Q: The target is a sensory transduction regulator from Beutenbergiaceae.

Target sequence: MTATAGRVGVVTPEMLRVLVSERGEFVRDLPTGVAGRWEANAYQVVIEGTDLVVRTRWSRLLPLRAGRGAAQLVNDWNRDRLLPTLYTEASDDSLTIVASSATSIAVGLSPDQVAEVVDVALTVTAHALRSLAASVPAGS

Starting minibinder: SDEAELSAKLNESLDRALRFGRRLLKQIRRFAEKREDRDYAEALLRYFRRQFAALEEVPPDDDAEAQRKAAEIAEILDRLR

The predicted pose of the binder on its target:
């Protein structure tokens, strides 16, 4: 099915929910968007003010002692790459890395454009997570 | 007020697209050299084009500043071909 419907207009949470469902990645509704999952990585597509935000939480958990190394990897990526932005997220006894992209929707987007923006956000995130996986060995 | 708010939104969106486009123009050759980075570069180009396509649908009639920014973005897209 081609995504040729509609002109540039207001982006709504329902458009995001339909999009993630059509990708087969739907997890649950959120007040301003939708939660999805791509492999083991949980992501959200949400409206925050005049931005469409895609956030993906890397499925790998790191020990808190890896914080300095993780911060360095994040800083290296953010310095050299346009998208996504990476940052660390800590909990009680672990940390992970979050990938985030924000796209202005102040003038609106068509449904076709929303789909493309989300697809790009997830594509560049997959690239970033592969880079991190190569730099942080699993196990041992 | 309404017109000023729409103009401010358009100009801010154009500024963000322009900053992205200028950075992309500086870095695109680097990303195209490795196979995995080519897919990344193509994704960035798709993203940039979509932002501009949305902005083109908002008419910048009496806004010379918005017209100038849109023209520069179009020029960057030409150079990225």
């Amino acid at each position: 099915m081609t995504a040729t419907a509609g002109r540039v207009g207001v982006v709504t949470p329902e458009m995001l929910r339909v999009l993630v469902s059509e990708r087969g990645e739907f997890v649950r509704d959120l007040p301003t968007g939708v939660a999805g999952r791509w492999e083991a990585n949980a992501y959200q597509v949400v409206i925050e003010g005049t931005d469409l935000v895609v956030r993906t939480r890397w499925s790998r958990l790191l020990p808190l002692r890896a914080g300095r190394g993780a911060a360095q990897l994040v800083n290296d990526w953010n310095r050299d790459r346009l998208l996504p932005t990476l940052y660390t997220e800590a909990s009680d006894d672990s940390l992970t890395i979050v990938a985030s992209s924000a796209t202005s929707i102040a003038v609106g987007l068509s449904p076709d454009q929303v789909a493309e923006v989300v697809d790009v956000a997830l594509t560049v995130t997959a690239h970033a997570l592969r880079s991190l996986a190569a730099s942080v060995p699993a196990g041992s | 007020s309404d017109e000023a708010e729409l103009s401010a939104k358009l100009n801010e969106s154009l500024d963000r697209a322009l900053r992205f486009g200028r950075r992309l123009l500086k870095q695109i050759r680097r990303f195209a050299e490795k196979r995995e980075d080519r897919d990344y570069a193509e994704a960035l180009l798709r993203y940039f084009r979509r932002q501009f396509a949305a902005l083109e649908e908002v008419p910048p009639d009496d806004d010379a500043e918005a017209q100038r920014k849109a023209a520069e973005i179009a020029e960057i897209l030409d150079r990225l071909r």

A: Every structure and effect discussed here is a prediction, with no binding measurements behind it.

Q: What does K9A/E36F do to the binder?

A: Predicted binding is reduced. Ala9 in helix 1 still rests against target Ala106, while Phe36 in helix 2 loses the glutamate's faint touch on target His127. Binder Phe31 and Arg50 also lose packing, but neither mutation can be singled out.

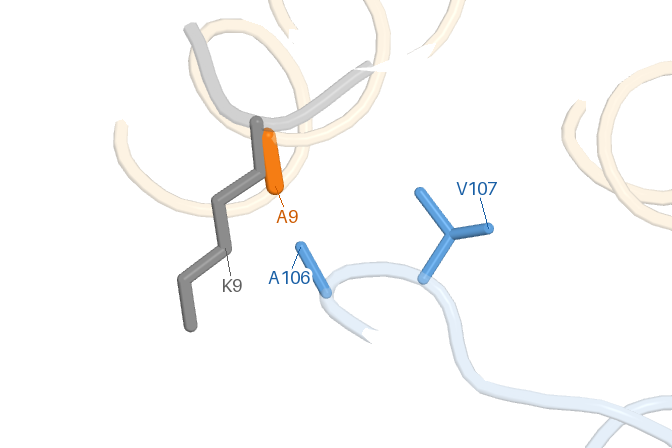
K9A beside target Ala106 and Val107, with the old side chain gray, the new one orange and target residues blue. Dashes in these pictures mark polar contacts in a single prediction; the description keeps to bonds found in a majority of the models.

Q: And E36M/A54G?

A: The modelled interface deteriorates sharply. Met36 only grazes target Arg81. In helix 2, Ala54 sits lightly against target Val8, Val107 to Leu109 and Gln113, whereas glycine makes no lasting contact and may loosen the helix. Binder Ser13 and Arg16 also lose polar contacts.

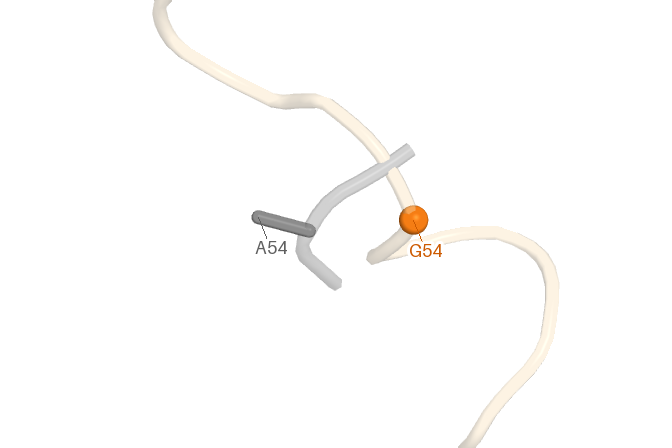
A54G, with the old binder overlaid on the new pose and no target residue near enough to draw.

Q: How does R16F/V58N fare?

A: It is predicted to bind worse. Arg16 in helix 1 forms a salt bridge with target Asp51, which phenylalanine cannot do. Val58, in the loop after helix 2, lies against target Val107, and polar asparagine gives up that hydrophobic contact. Either loss could matter.

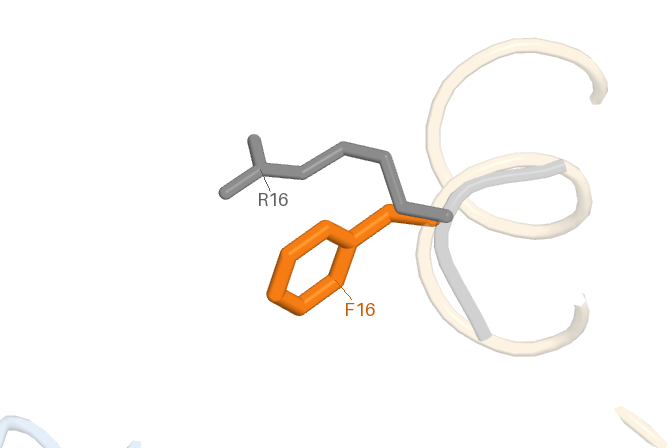
R16F, with the old binder superposed on the new pose and no target residue within drawing range.

Q: What about A17L/F31Y?

A: Predicted affinity increases, and this mutant becomes the parent sequence. Phe31 in helix 1 leans on target Arg81; tyrosine keeps that contact, adds Leu82, and hydrogen bonds to the backbone of Asp80 and Leu82. Position 17 has no stable target contact either way. The new hydroxyl is a plausible cause, though leucine could help indirectly.

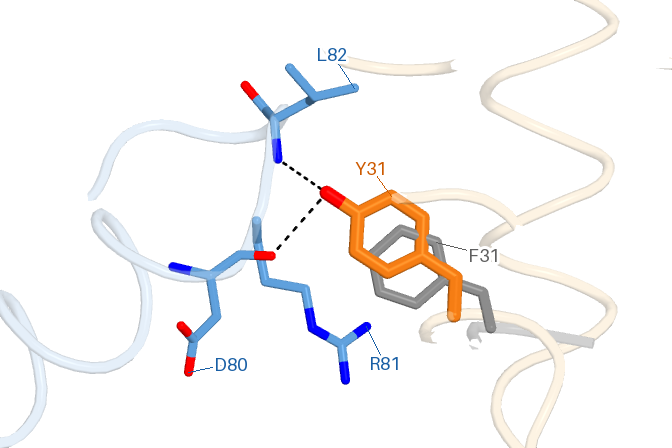
F31Y with target Asp80, Arg81 and Leu82.

Q: What happens with Y40Q/V58L?

A: Predicted binding is greatly reduced. Tyr40 in helix 2 nestles among target Trp77, Arg81, Leu83, Val124 and His127, hydrogen bonding to the backbone of Leu82 and Leu83. Glutamine retains some hydrogen bonding but loses much of the packing. Leu58 still meets target Val107, so the missing ring is the likelier cause.

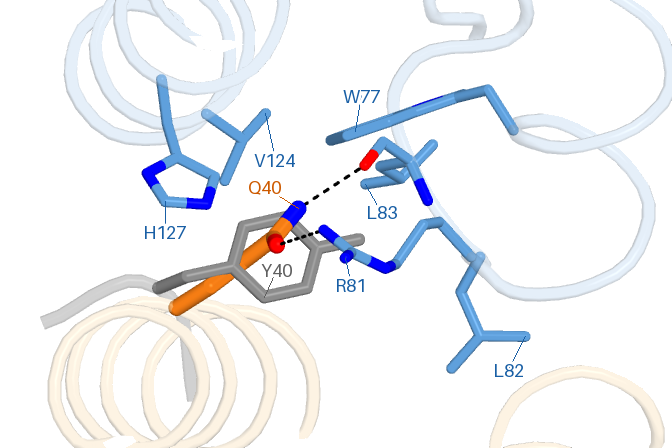
Y40Q among target Trp77, Arg81, Leu82, Leu83, Val124 and His127.

Q: And L10Y/A53G?

A: Predicted binding is essentially unchanged, so the parent sequence stays. Tyr10 in helix 1 meets target Val107 more fully than leucine does, and position 53 in helix 2 skims target Gln113 either way. The extra packing brings no net gain.

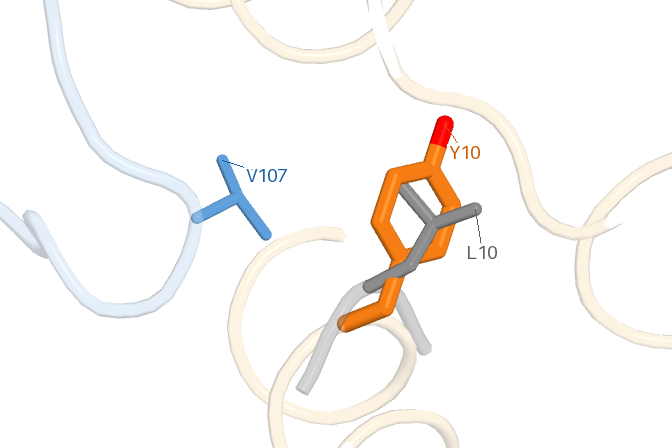
L10Y next to target Val107.

Q: What does L24Y/Y47I do?

A: This pair is computed to be unfavorable. Tyr24 in helix 1 makes fuller contact with target Leu82. In helix 2, Ile47 keeps target Val117 and Val120 but loses the tyrosine's packing on Leu83 and Thr103 and its hydrogen bond to Thr103. Binder Tyr31 also loses its bond to target Leu82, so either site could be responsible.

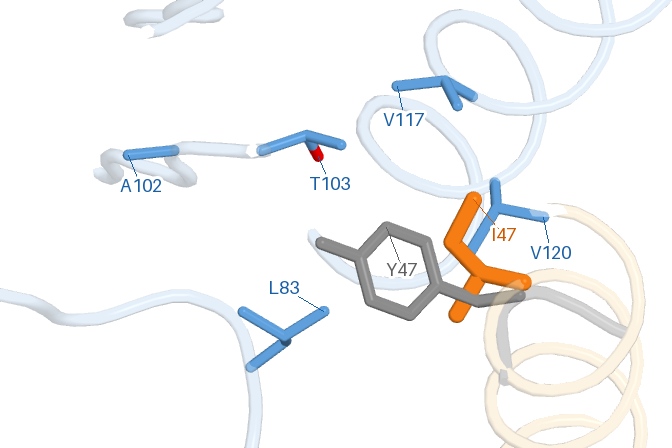
Y47I with target Leu83, Ala102, Thr103, Val117 and Val120.

Q: How about L24V/A54Q?

A: Predicted affinity decreases steeply. Val24 lies against target Leu82, and Gln54 trades alanine's light contacts for packing on target Leu109. Binder Glu57 stops packing against target Val8, suggesting that the longer side chain may push this end of helix 2 away.

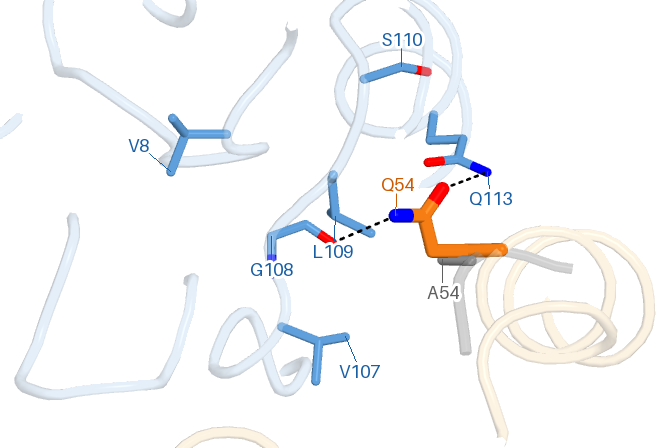
A54Q near target Val8, Val107 to Ser110 and Gln113.

Q: And F20L/A54L?

A: The mutant is predicted to bind much worse. Phe20 in helix 1 covers target Leu82 and Leu83, but leucine reaches only Leu82. Leu54 presses on target Val8, Val107, Leu109 and Gln113, which may mean crowding rather than a better fit.

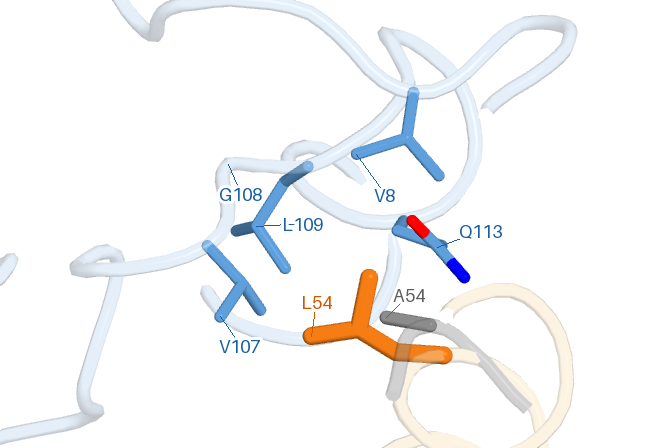
A54L against target Val8, Val107 to Leu109 and Gln113.

Q: What comes of Q27K/R50L?

A: The modelled interface improves, and both mutations join the parent sequence. In helix 1, Gln27 hardly reaches target Asp80, while lysine lies against Asp80 and Leu82. In helix 2, Leu50 extends arginine's contact with target Glu116 to Gln113 and Val117. A compact hydrophobic side chain may suit this helical face, though the two effects are not separated.

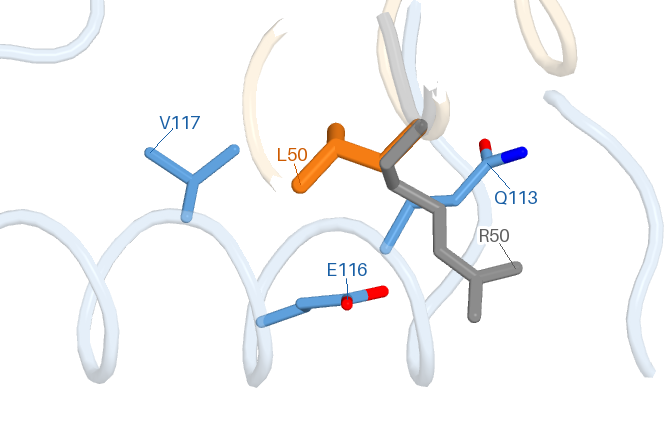
R50L with target Gln113, Glu116 and Val117.

Q: What about R23K/Y47L?

A: Predicted affinity holds steady, and the parent sequence is kept. Lys23 in helix 1 touches target Leu82 as arginine does. Leu47 keeps only target Val120, giving up Leu83 and the hydrogen bonds to Ala102 and Thr103. Those bonds appear dispensable, so their loss is a weak explanation for L24Y/Y47I.

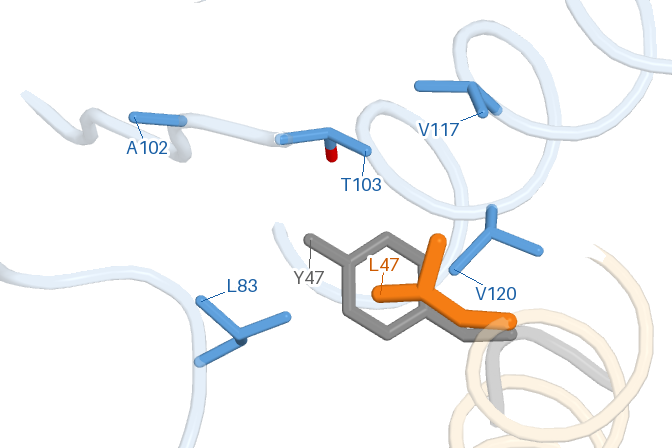
Y47L beside target Leu83, Ala102, Thr103, Val117 and Val120.

Q: And K27E/L80M?

A: The pair is computed to be about neutral and is not adopted. Glu27 loses contact with target Asp80 and Leu82, while binder Arg23 and Arg30 gain hydrogen bonds to the nearby target backbone. Binder position 80, in helix 3, stays off the interface. This hints that Leu50 matters more than Lys27.

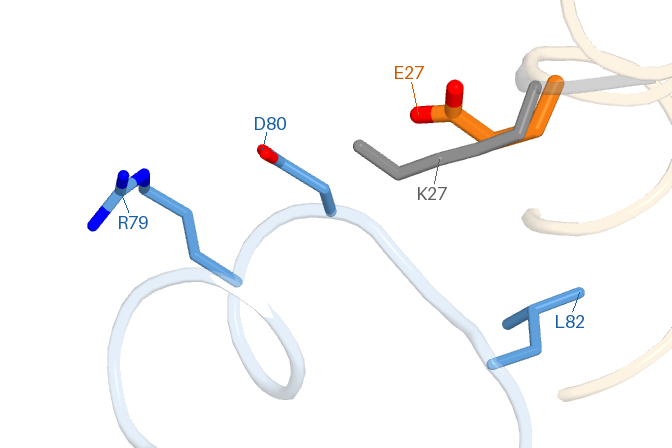
K27E near target Arg79, Asp80 and Leu82.

Q: What does K27E/A54V give?

A: Predicted binding is reduced. Glu27 again leaves the target, and Val54 settles against target Leu109 and Gln113. Because K27E is tolerated alongside L80M, valine is the likelier cause, perhaps through its bulk and poorer fit in a helix.

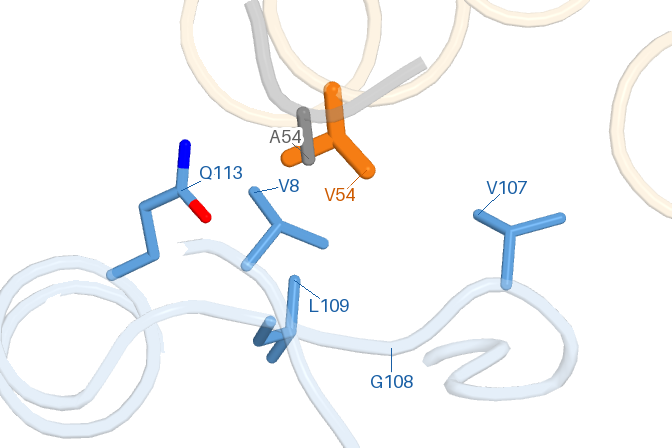
A54V with target Val8, Val107 to Leu109 and Gln113.

Q: How does D37E/A54K fare?

A: The modelled interface deteriorates. Glu37 in helix 2 preserves aspartate's salt bridge to target Arg81 but loses its hydrogen bond to His127. Lys54 reaches target Val107, Leu109 and the Ser104 backbone, yet binder Gln51 loses contact with target Thr103. Added contacts at position 54 again accompany a worse prediction.

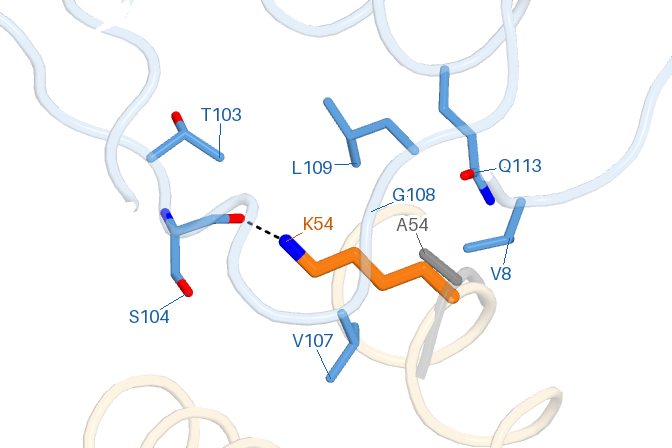
A54K among target Val8, Thr103, Ser104, Val107 to Leu109 and Gln113.

Q: And R23L/R46K?

A: Predicted binding is about the same, leaving the parent sequence in place. Leu23 maintains contact with target Leu82. Arg46 in helix 2 forms salt bridges with target Glu116 and Asp119 and touches Val120, whereas lysine merely rests on Glu116. These bridges may add little, perhaps because water competes for the charges.

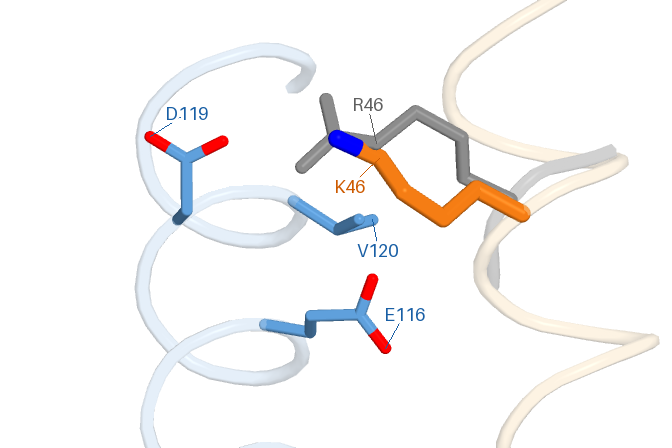
R46K with target Glu116, Asp119 and Val120.

Q: What about L24R/E57K?

A: This combination is computed to be strongly unfavorable. Arg24 still meets target Leu82 but puts a charge beside that hydrophobic residue, and binder Phe20 and Arg23 lose packing. At the end of helix 2, Lys57 touches target Val8 but lacks glutamate's hydrogen bond to its backbone. Either change could be costly.

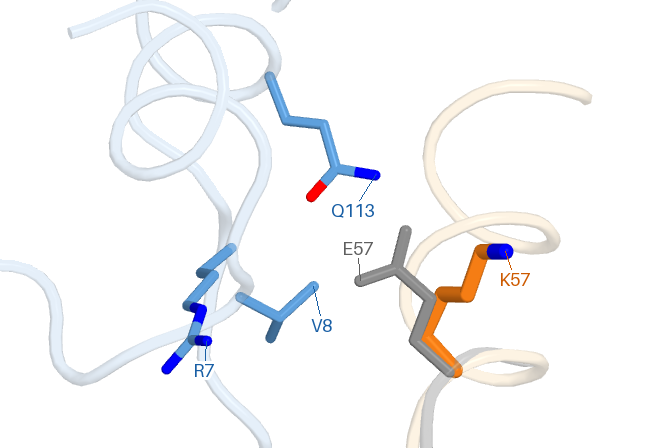
E57K near target Arg7, Val8 and Gln113.

Q: What happens with S13E/R16V?

A: Predicted affinity decreases. Glu13 in helix 1 keeps serine's hydrogen bond to target Ser104 and adds one to the Ala106 backbone. Val16 loses both the salt bridge to target Asp51 and packing on Ser104. Together with R16F/V58N, this suggests that Arg16 matters.

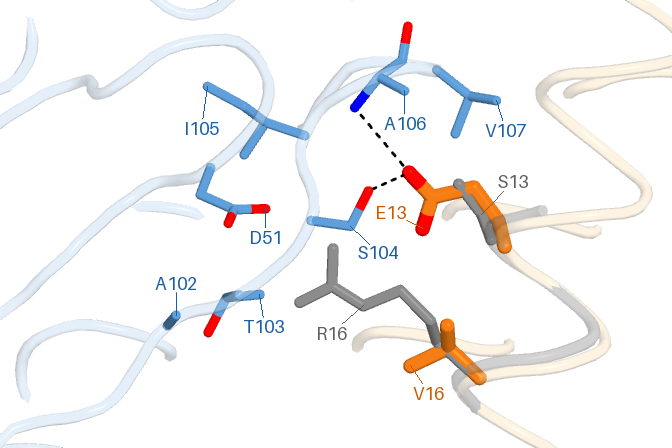
S13E/R16V with target Asp51 and Ala102 to Val107.

Q: And R23M/Y31W?

A: Predicted binding is effectively unchanged, and neither mutation is kept. Met23 takes over the contact with target Leu82. Trp31 covers target Arg81 and Leu82 without tyrosine's backbone hydrogen bonds. The contact with Leu82, which both make and the original phenylalanine lacks, may therefore matter more than the hydroxyl.

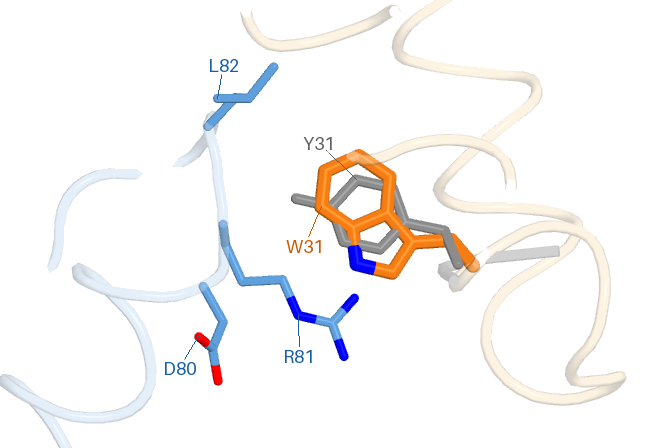
Y31W against target Asp80, Arg81 and Leu82.

Q: Which design is best overall?

A: The one carrying A17L/Q27K/F31Y/R50L, which has a confidently modelled interface and is predicted to bind far better than the starting minibinder.

Final sequence: SDEAELSAKLNESLDRLLRFGRRLLKKIRRYAEKREDRDYAEALLRYFRLQFAALEEVPPDDDAEAQRKAAEIAEILDRLR

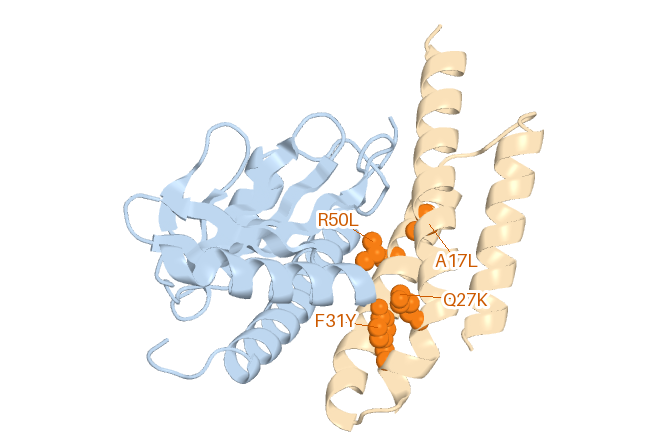
The final complex, with the target pale blue, the binder pale orange and side chains that differ from the start as orange spheres.

Q: What does this target want from a binder?

A: The predictions favor aromatic side chains around the target's Arg81 to Leu83 loop: binder Phe20, Tyr40, and tyrosine or tryptophan at 31. They also favor Leu50 against the target helix bearing Gln113 and Val117. The polar contacts to preserve appear to be binder Arg16 with target Asp51, Asp37 with target Arg81 and His127, and Glu57 with the target Val8 backbone. Binder positions 23, 27 and 46 look more permissive, and 47 accepts leucine.

Alanine is preferred at binder position 54, where smaller and larger replacements all accompany weaker predicted binding. Replacing binder Leu24 or the ring of Tyr40 also looks best avoided. Since the mutations come in pairs, each of these preferences is an inference.